The target is the multicopper oxidase mco from Streptomyces sp. ADI95-16. The site considered here combines a loop bearing proline and phenylalanine, neighbouring strands with aromatic and acidic side chains, and a partly acidic helix.

Target sequence: MTRQSKDASTVPAQLRALPALPEATNVRDMKLSFSPSGEEFAINDKTFDPNRIDTQIKEGTTEIWRITNADPAETPFGPVNHTFHMHLVPFRVLDRDGKPPLPGENGLKDTVLVRPGETVRVQATFSGYRGRYMYHCHLQEHSDIGMMAQMEIV

The starting design is an 86-residue, three-helix minibinder: SVRRFKRYKRRLIRFVRRVMRLAKRKGNKKLYKIAKKQYKKMMRELKKALKDIKKTQGRDRRLVRKGYRLIMKWFLRFLRYKKMLQ

This is the structural model for those sequences.
């Protein structure tokens, strides 16, 4: 969302409401988990490859991404949380396992927590730029060992 | 550290033994036999990893991280066995 241009000398205090997003025309699943080998982290069972486009998106479209943390709530290391981060394109959190977003998740975001076993739906409009951009787990250790992918907006 | 690796190893072994007991309770003889063979392999690999980590008292972070990846590999393998029993 871009901030509206305003003449500050005439503006009363006001609450900024997010504009309605256009109707989604595509739904995608994004599974965050350990890789099939168990040695790395992955998105949709693929580890990061800088030479691969994992998601191609038509510029100007609105999509819903269903982001699932498929890692178990209990491991020898404890629960495995993931945070989903998308470069450039802001998104709104629609729900968490069919329930309203958590406090603080309202508005346009670039990152959202996905706990083990949760599915969080986010909605984004991919307009304004074409090119290659990243999405990844925002926990640096997880992205460093594979939980990162490329999208191309065409 | 050596202490932290030993803790995670212990938790893994406890989980794996629970999965093997579940396979036996459910009467899945084929999966139990597979799991028992894999358990023996896991124990050999964990023993080697611990030995390597102890050589530097846990100061070689590369060896410690390798040990953690090994723990994760075996956890996920036995988690798949557990799901097959459900």
């Amino acid at each position: 969302m871009t901030r509206q241009s305003k003449d500050a000398s005439t503006v009363p205090a006001q609450l900024r409401a997010l504009p309605a997003l256009p109707e989604a025309t595509n739904v995608r699943d994004m599974k965050l988990s350990f890789s099939p080998s168990g040695e790395e982290f992955a998105i949709n069972d693929k580890t990061f490859d800088p030479n691969r486009i994992d998601t191609q998106i038509k510029e100007g479209t609105t999509e819903i991404w269903r982001i699932t943390n498929a890692d178990p709530a209990e491991t020898p290391f404890g629960p495995v949380n993931h945070t989903f981060h998308m470069h450039l394109v802001p998104f709104r959190v629609l729900d968490r396992d069919g329930k309203p977003p958590l406090p603080g998740e309202n508005g346009l975001k670039d990152t959202v927590l996905v706990r083990p076993g949760e599915t969080v739906r986010v909605q984004a409009t991919f307009s304004g730029y074409r090119g290659r951009y990243m999405y990844h787990c925002h926990l640096q250790e997880h992205s460093d060992i594979g939980m990162m992918a490329q999208m191309e907006i065409v | 550290s050596v202490r932290r690796f030993k803790r995670y190893k212990r938790r893994l072994i406890r989980f794996v033994r629970r999965v093997m007991r579940l396979a036996k309770r459910k009467g899945n003889k084929k999966l139990y036999k597979i799991a028992k063979k894999q358990y023996k392999k896991m124990m050999r690999e964990l023993k080697k990893a611990l030995k390597d980590i102890k050589k530097t008292q846990g100061r070689d972070r590369r060896l410690v991280r390798k040990g953690y990846r090994l723990i994760m590999k075996w956890f996920l393998r036995f988690l798949r066995y557990k799901k097959m029993l459900q």

All structures and binding outcomes here are computed, and none has been measured. Each variant is made from and compared with the working design, the best one so far.

With L76Y, affinity probably rises above that of the starting design. On binder helix 3, leucine lies against target F34 and G38. Tyrosine keeps F34, reaches target P72 and hydrogen-bonds to target D71 as the pose shifts. A ring with a polar tip seems to suit this mixed surface, and L76Y is carried forward.

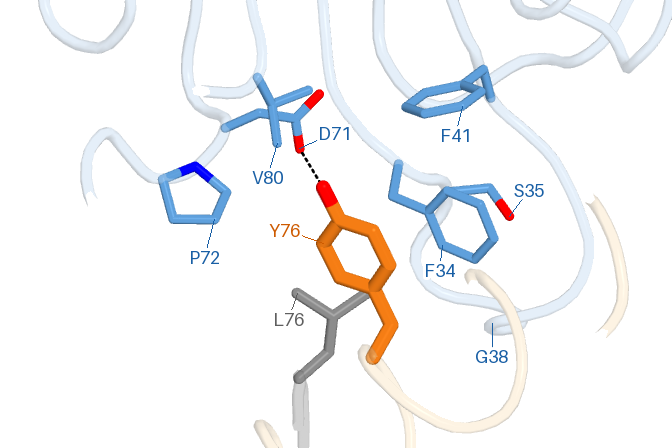
L76Y near target F34, D71 and P72, with the old side chain gray, the new one orange and target residues blue. Throughout, dashed lines are the polar contacts of just the one model drawn; the text counts only contacts that most of the models share.

In this model, Y8A/K73T/F75Y/Y76D leaves the binder far worse at binding. No reliable pose emerges. Removing the rings that meet target F77 (from binder Y8) and target F34 and P72 (from binder Y76) may contribute, but no substitution is isolated.

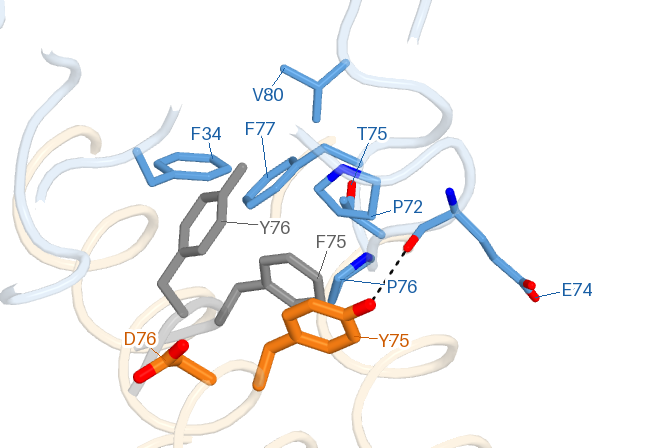
F75Y and Y76D near target F34, P72 and F77.

Introducing R44K leaves predicted affinity about the same. Neither side chain at this helix 2 position steadily contacts the target, and the substitution is not kept.

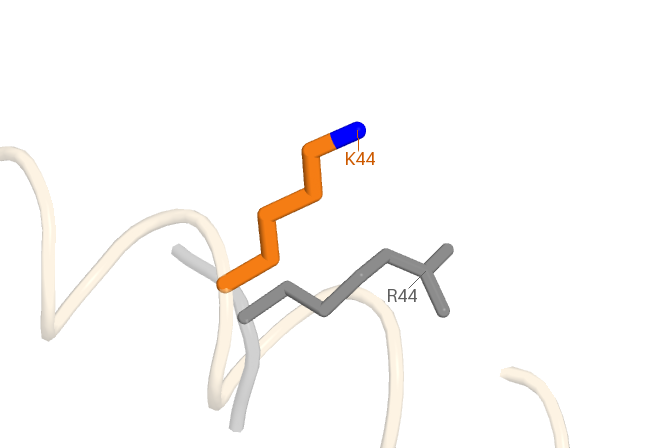
R44K, with no target residue close enough to draw.

The complex bearing R65I/M72H/Y76L/R77Y is likely far looser, and its geometry is uncertain. In the working design, M72 rests on target F77, Y76 bonds to target D71 and R77 pairs with target E39, so both nonpolar and polar contacts may suffer.

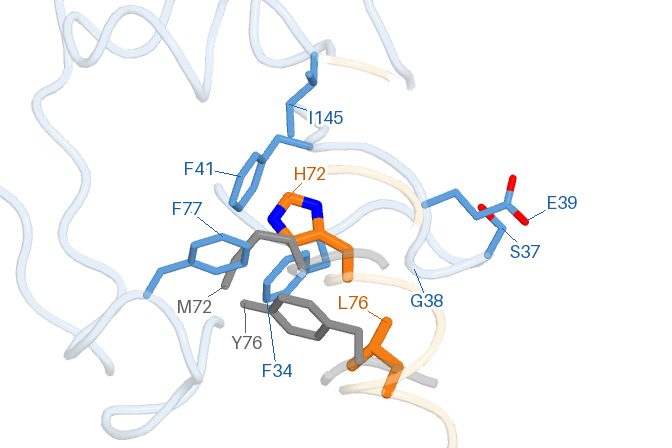
M72H and Y76L near target F34, F41 and F77.

For R11V/F15L/K73R/F75Y, predicted affinity is severely compromised. Binder R11, F15 and F75 all originally touch target P76, and R11 also hydrogen-bonds to its backbone, which a valine side chain cannot do. The grip on this loop plausibly weakens, though there is no dependable pose to show it.

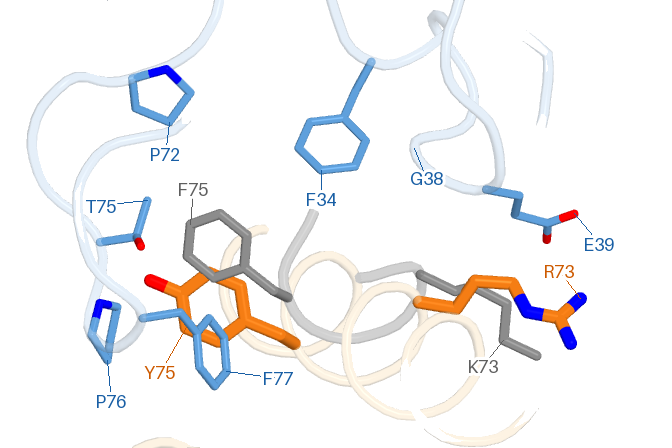
F75Y and K73R near target E39, P76 and F77.

With Y8S/F75Y/Y76S/R80D, the modelled hold is far looser. The binder cannot be placed with confidence. Small serines replace two contacting rings, and binder R80 gives way to a side chain unable to donate its hydrogen bond to the backbone of target P36. F75Y again comes with other changes, so its own effect is unknown.

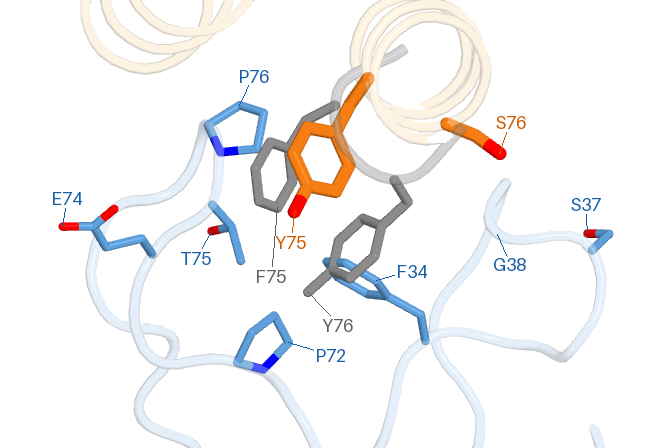
F75Y and Y76S near target F34, P72 and P76.

The R65A/Y68V variant's affinity probably sinks below the working design's. Alanine gives up a glancing contact with target D144, and valine meets target F77 where tyrosine met target E141. Binder F15 and F75 each lose a loop contact while other contacts form, leaving the cause unclear.

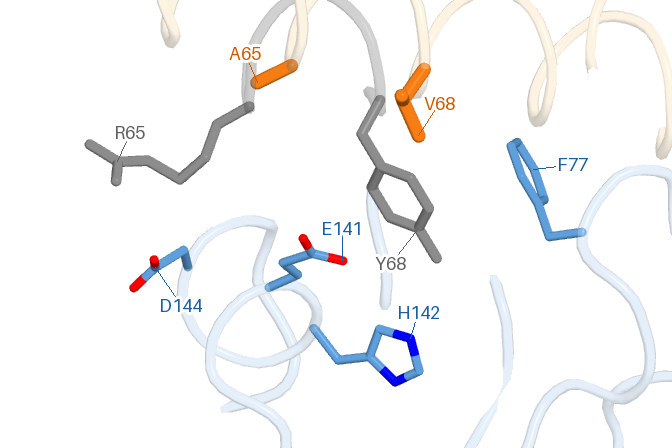
Y68V and R65A near target F77, E141 and D144.

K73E appears, in the model, to make the binder worse at binding. Lysine grazes target F34, G38 and E39, whereas glutamate makes no lasting contact. Repulsion from the like-charged E39 is a reasonable inference.

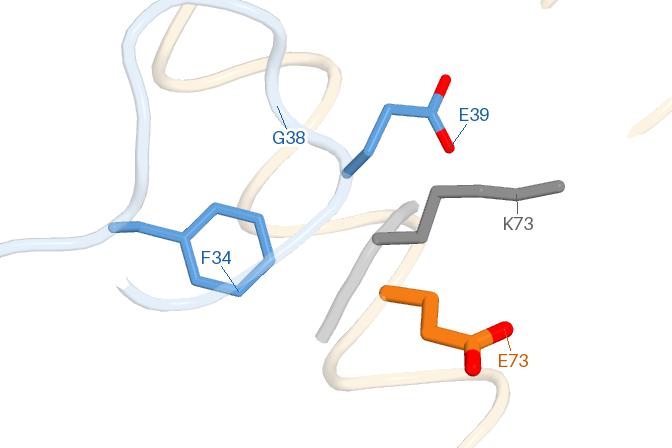
K73E near target F34, G38 and E39.

Introducing R7I/R44K/Q57L/Y76L decreases predicted affinity. Of these positions, only 76 steadily touches the target. Leucine retains target F34 but loses P72 and the D71 hydrogen bond, and the pose shifts, making this reversion the likeliest cause.

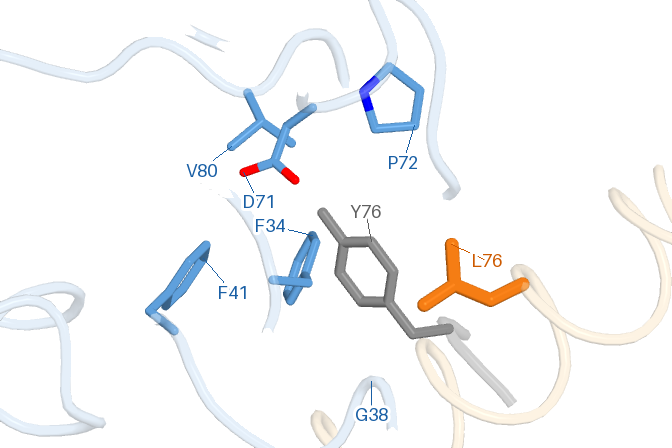
Y76L near target F34, D71 and P72.

The complex bearing R7I/A35M/R44K/Y76L is likely looser. The first three positions make no stable contact, and leucine again keeps only target F34. A similar loss with partly different companions strengthens the case for tyrosine at binder position 76.

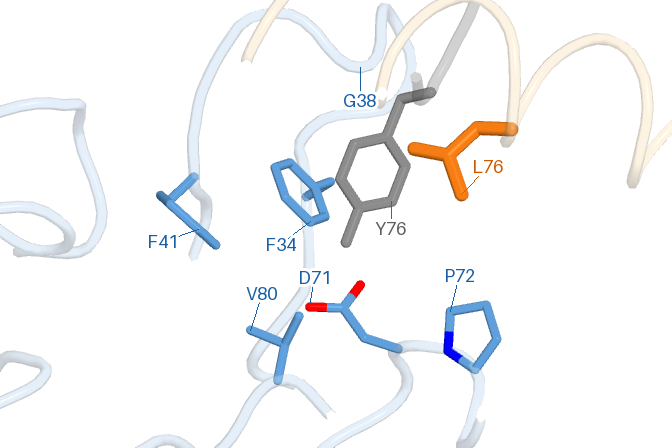
Y76L with target F34, G38, D71 and P72.

For R11S/K73D, computed affinity is greatly reduced, and no trustworthy pose is found. Serine is probably too short to reproduce arginine's packing and backbone hydrogen bond at target P76, while aspartate would put negative charge near target E39. Either could contribute.

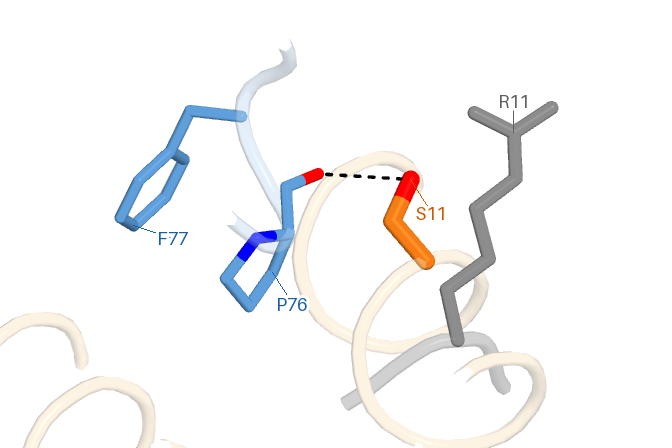
R11S near target P76 and F77.

With I71F, the predicted hold is neither tighter nor looser. Both side chains rest on target F77 from helix 3. Binder Y68 gains a hydrogen bond to target H142 without evident benefit, and the working design stays as it is.

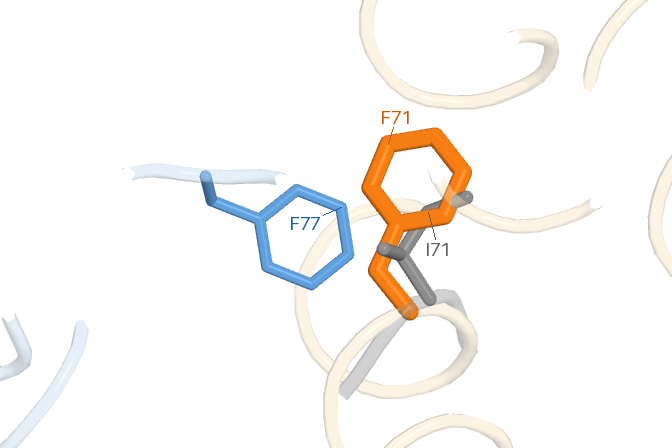
I71F beside target F77.

The L12I/K73R variant's affinity is predicted to fall. Isoleucine on helix 1 preserves the contact with target F77, and arginine settles against target F34, but binder Y68 leaves target E141. These modest changes do not clearly explain the decline.

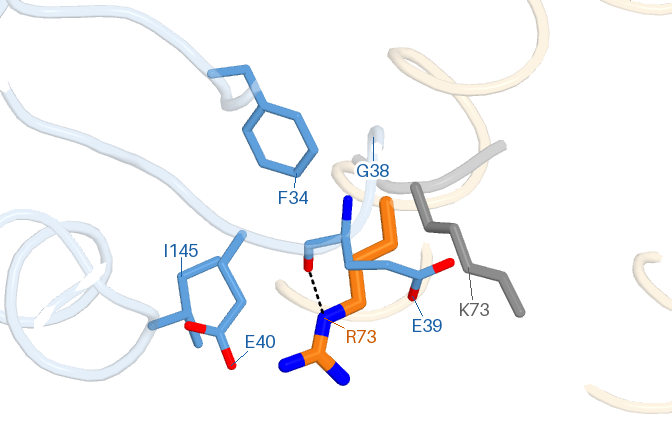
K73R near target F34, G38 and E39.

In this model, T56V/V64I/R65A/K73I leaves the binder better at binding. I73 packs against target F34 and E39, which lysine only brushed, suggesting that a branched nonpolar side chain fits these strands. I64 and A65 graze the target helix, while V56 makes no steady contact. Binder R4 and R61 gain salt bridges to target E141 and D144, respectively, although binder R77 and R80 lose polar contacts. Credit cannot be divided, and all four substitutions are carried forward.

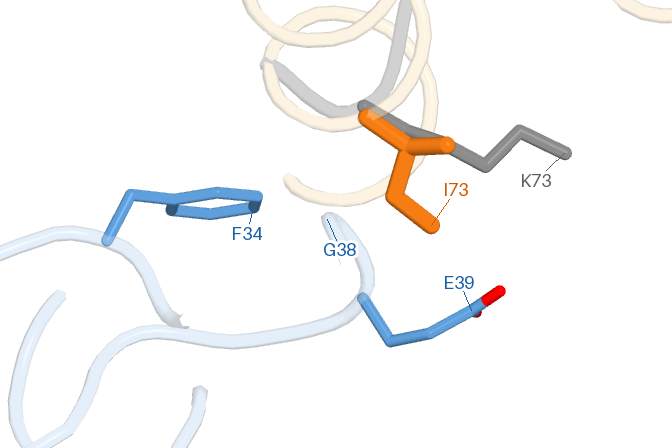
K73I near target F34, G38 and E39.

Introducing Y68V/I71F increases predicted affinity. Valine keeps target E141 while giving up H142 and I145, and phenylalanine maintains the contact with target F77. Binder I64, M72 and Y76 gain packing against target E141, V80 and P36, respectively. Y68V was earlier part of a weaker variant and I71F alone was neutral, so the benefit may depend on pairing a smaller side chain with a larger one a helical turn away, or on the changed background. Both join the working design.

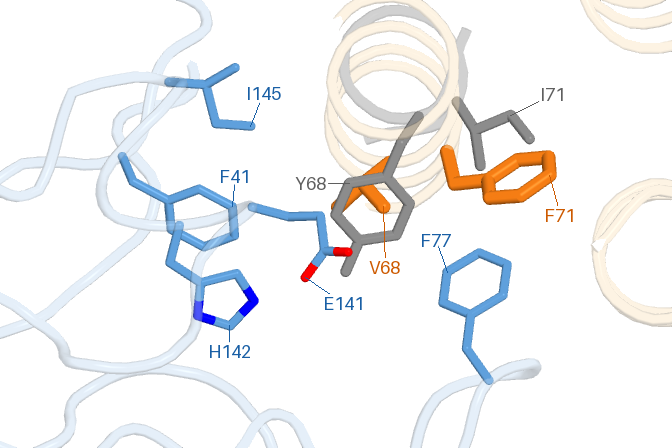
Y68V and I71F near target F77, E141 and H142.

The complex bearing F15I/R69N is likely far looser, with no reliable pose. In the working design, F15 covers target P76, while R69 forms a salt bridge and a backbone hydrogen bond with target E39 and touches target I145. Losing the ring, the charge or both may be responsible.

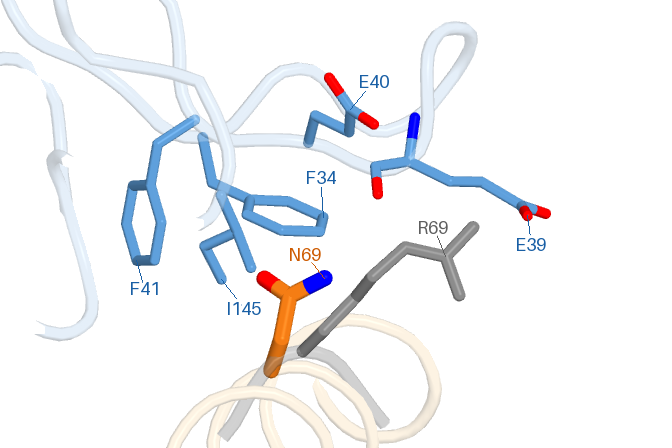
R69N, laid onto the working design's pose, near target E39, E40 and I145.

For Y8W/Y76H, expected affinity is severely compromised. Tryptophan still meets target F77. Histidine keeps target F34 and bonds to the backbone of G38, but loses P36, P72 and D71, and binder F75 also leaves target P72. The shorter ring may fail to span this patch, although a cost from tryptophan cannot be excluded.

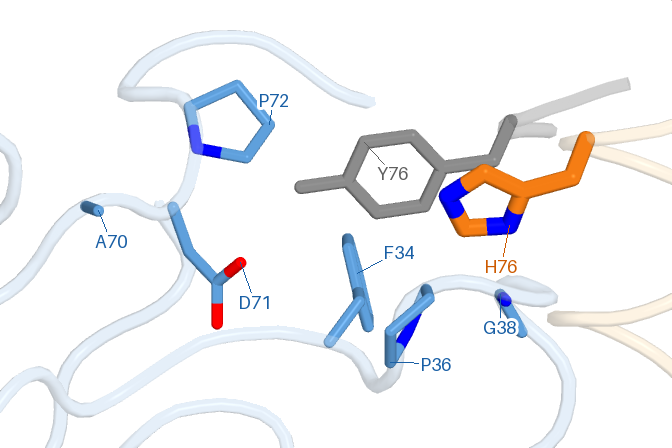
Y76H near target F34, G38, D71 and P72.

With R69N/M72F, the computed hold is far looser. Asparagine retains the contacts with target I145 and the E39 backbone but cannot form the salt bridge, and binder R77 loses its own bridge to E39. Phenylalanine adds target F77 to methionine's contacts. The extra packing apparently does not offset the lost charge pairing, or the rigid ring itself fits poorly.

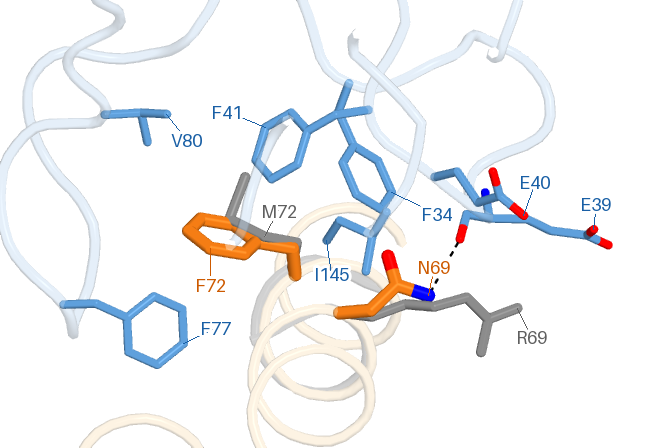
M72F and R69N near target F34, E39, F41 and F77.

The A65R/V68Y/F71I/Y76L variant's affinity probably sinks far below the working design's. All four positions revert to their starting residues, and the pose shifts. Leucine loses target P36, P72 and D71, while binder L12 and F15 slip off target F77 and P76. This agrees with the earlier Y76L variants, though the other reversions may add to the loss.

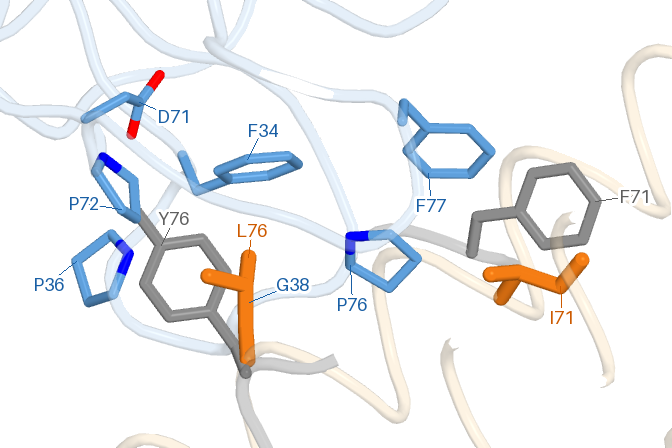
Y76L and F71I near target F34, D71, P72 and F77.

The best design overall is T56V/V64I/R65A/Y68V/I71F/K73I/L76Y. It has a confidently modelled interface and is predicted to bind far better than the starting design.

Final sequence: SVRRFKRYKRRLIRFVRRVMRLAKRKGNKKLYKIAKKQYKKMMRELKKALKDIKKVQGRDRRLIAKGVRLFMIWFYRFLRYKKMLQ

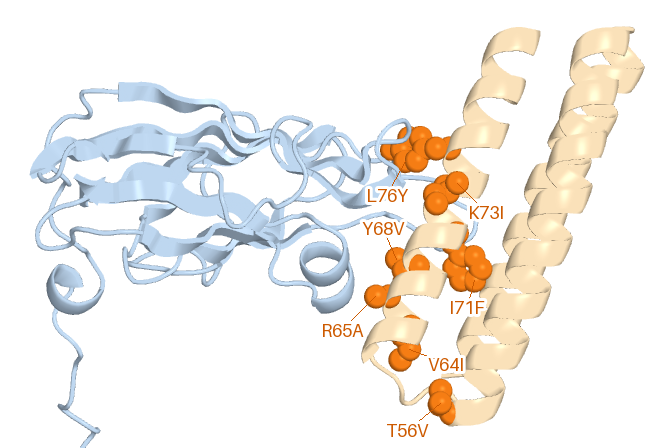
The final complex, with the target pale blue, the binder pale orange and side chains that differ from the start as orange spheres.

The predictions favor a binder that surrounds target P76 and F77 with mostly aromatic and nonpolar side chains: Y8, R11, L12 and F15 from helix 1, and F71 and F75 from helix 3. The clearest single preference is tyrosine at binder position 76, packing against target F34, P36 and P72 while hydrogen-bonding to D71. Flexible M72 and branched I73 cover the target's strands, and aliphatic I64 and V68 lie against its helix, though the evidence for these comes from combined substitutions.

Positive charge appears to suit the acidic parts of the site, with binder R69 and R77 pairing with target E39, and binder R61 with target D144. The predictions disfavor an acid at binder position 73 and leucine at 76. Less directly, they argue against other replacements of binder Y76, against removing the charge of R69, and against shortening the helix 1 side chains that hold the target's loop.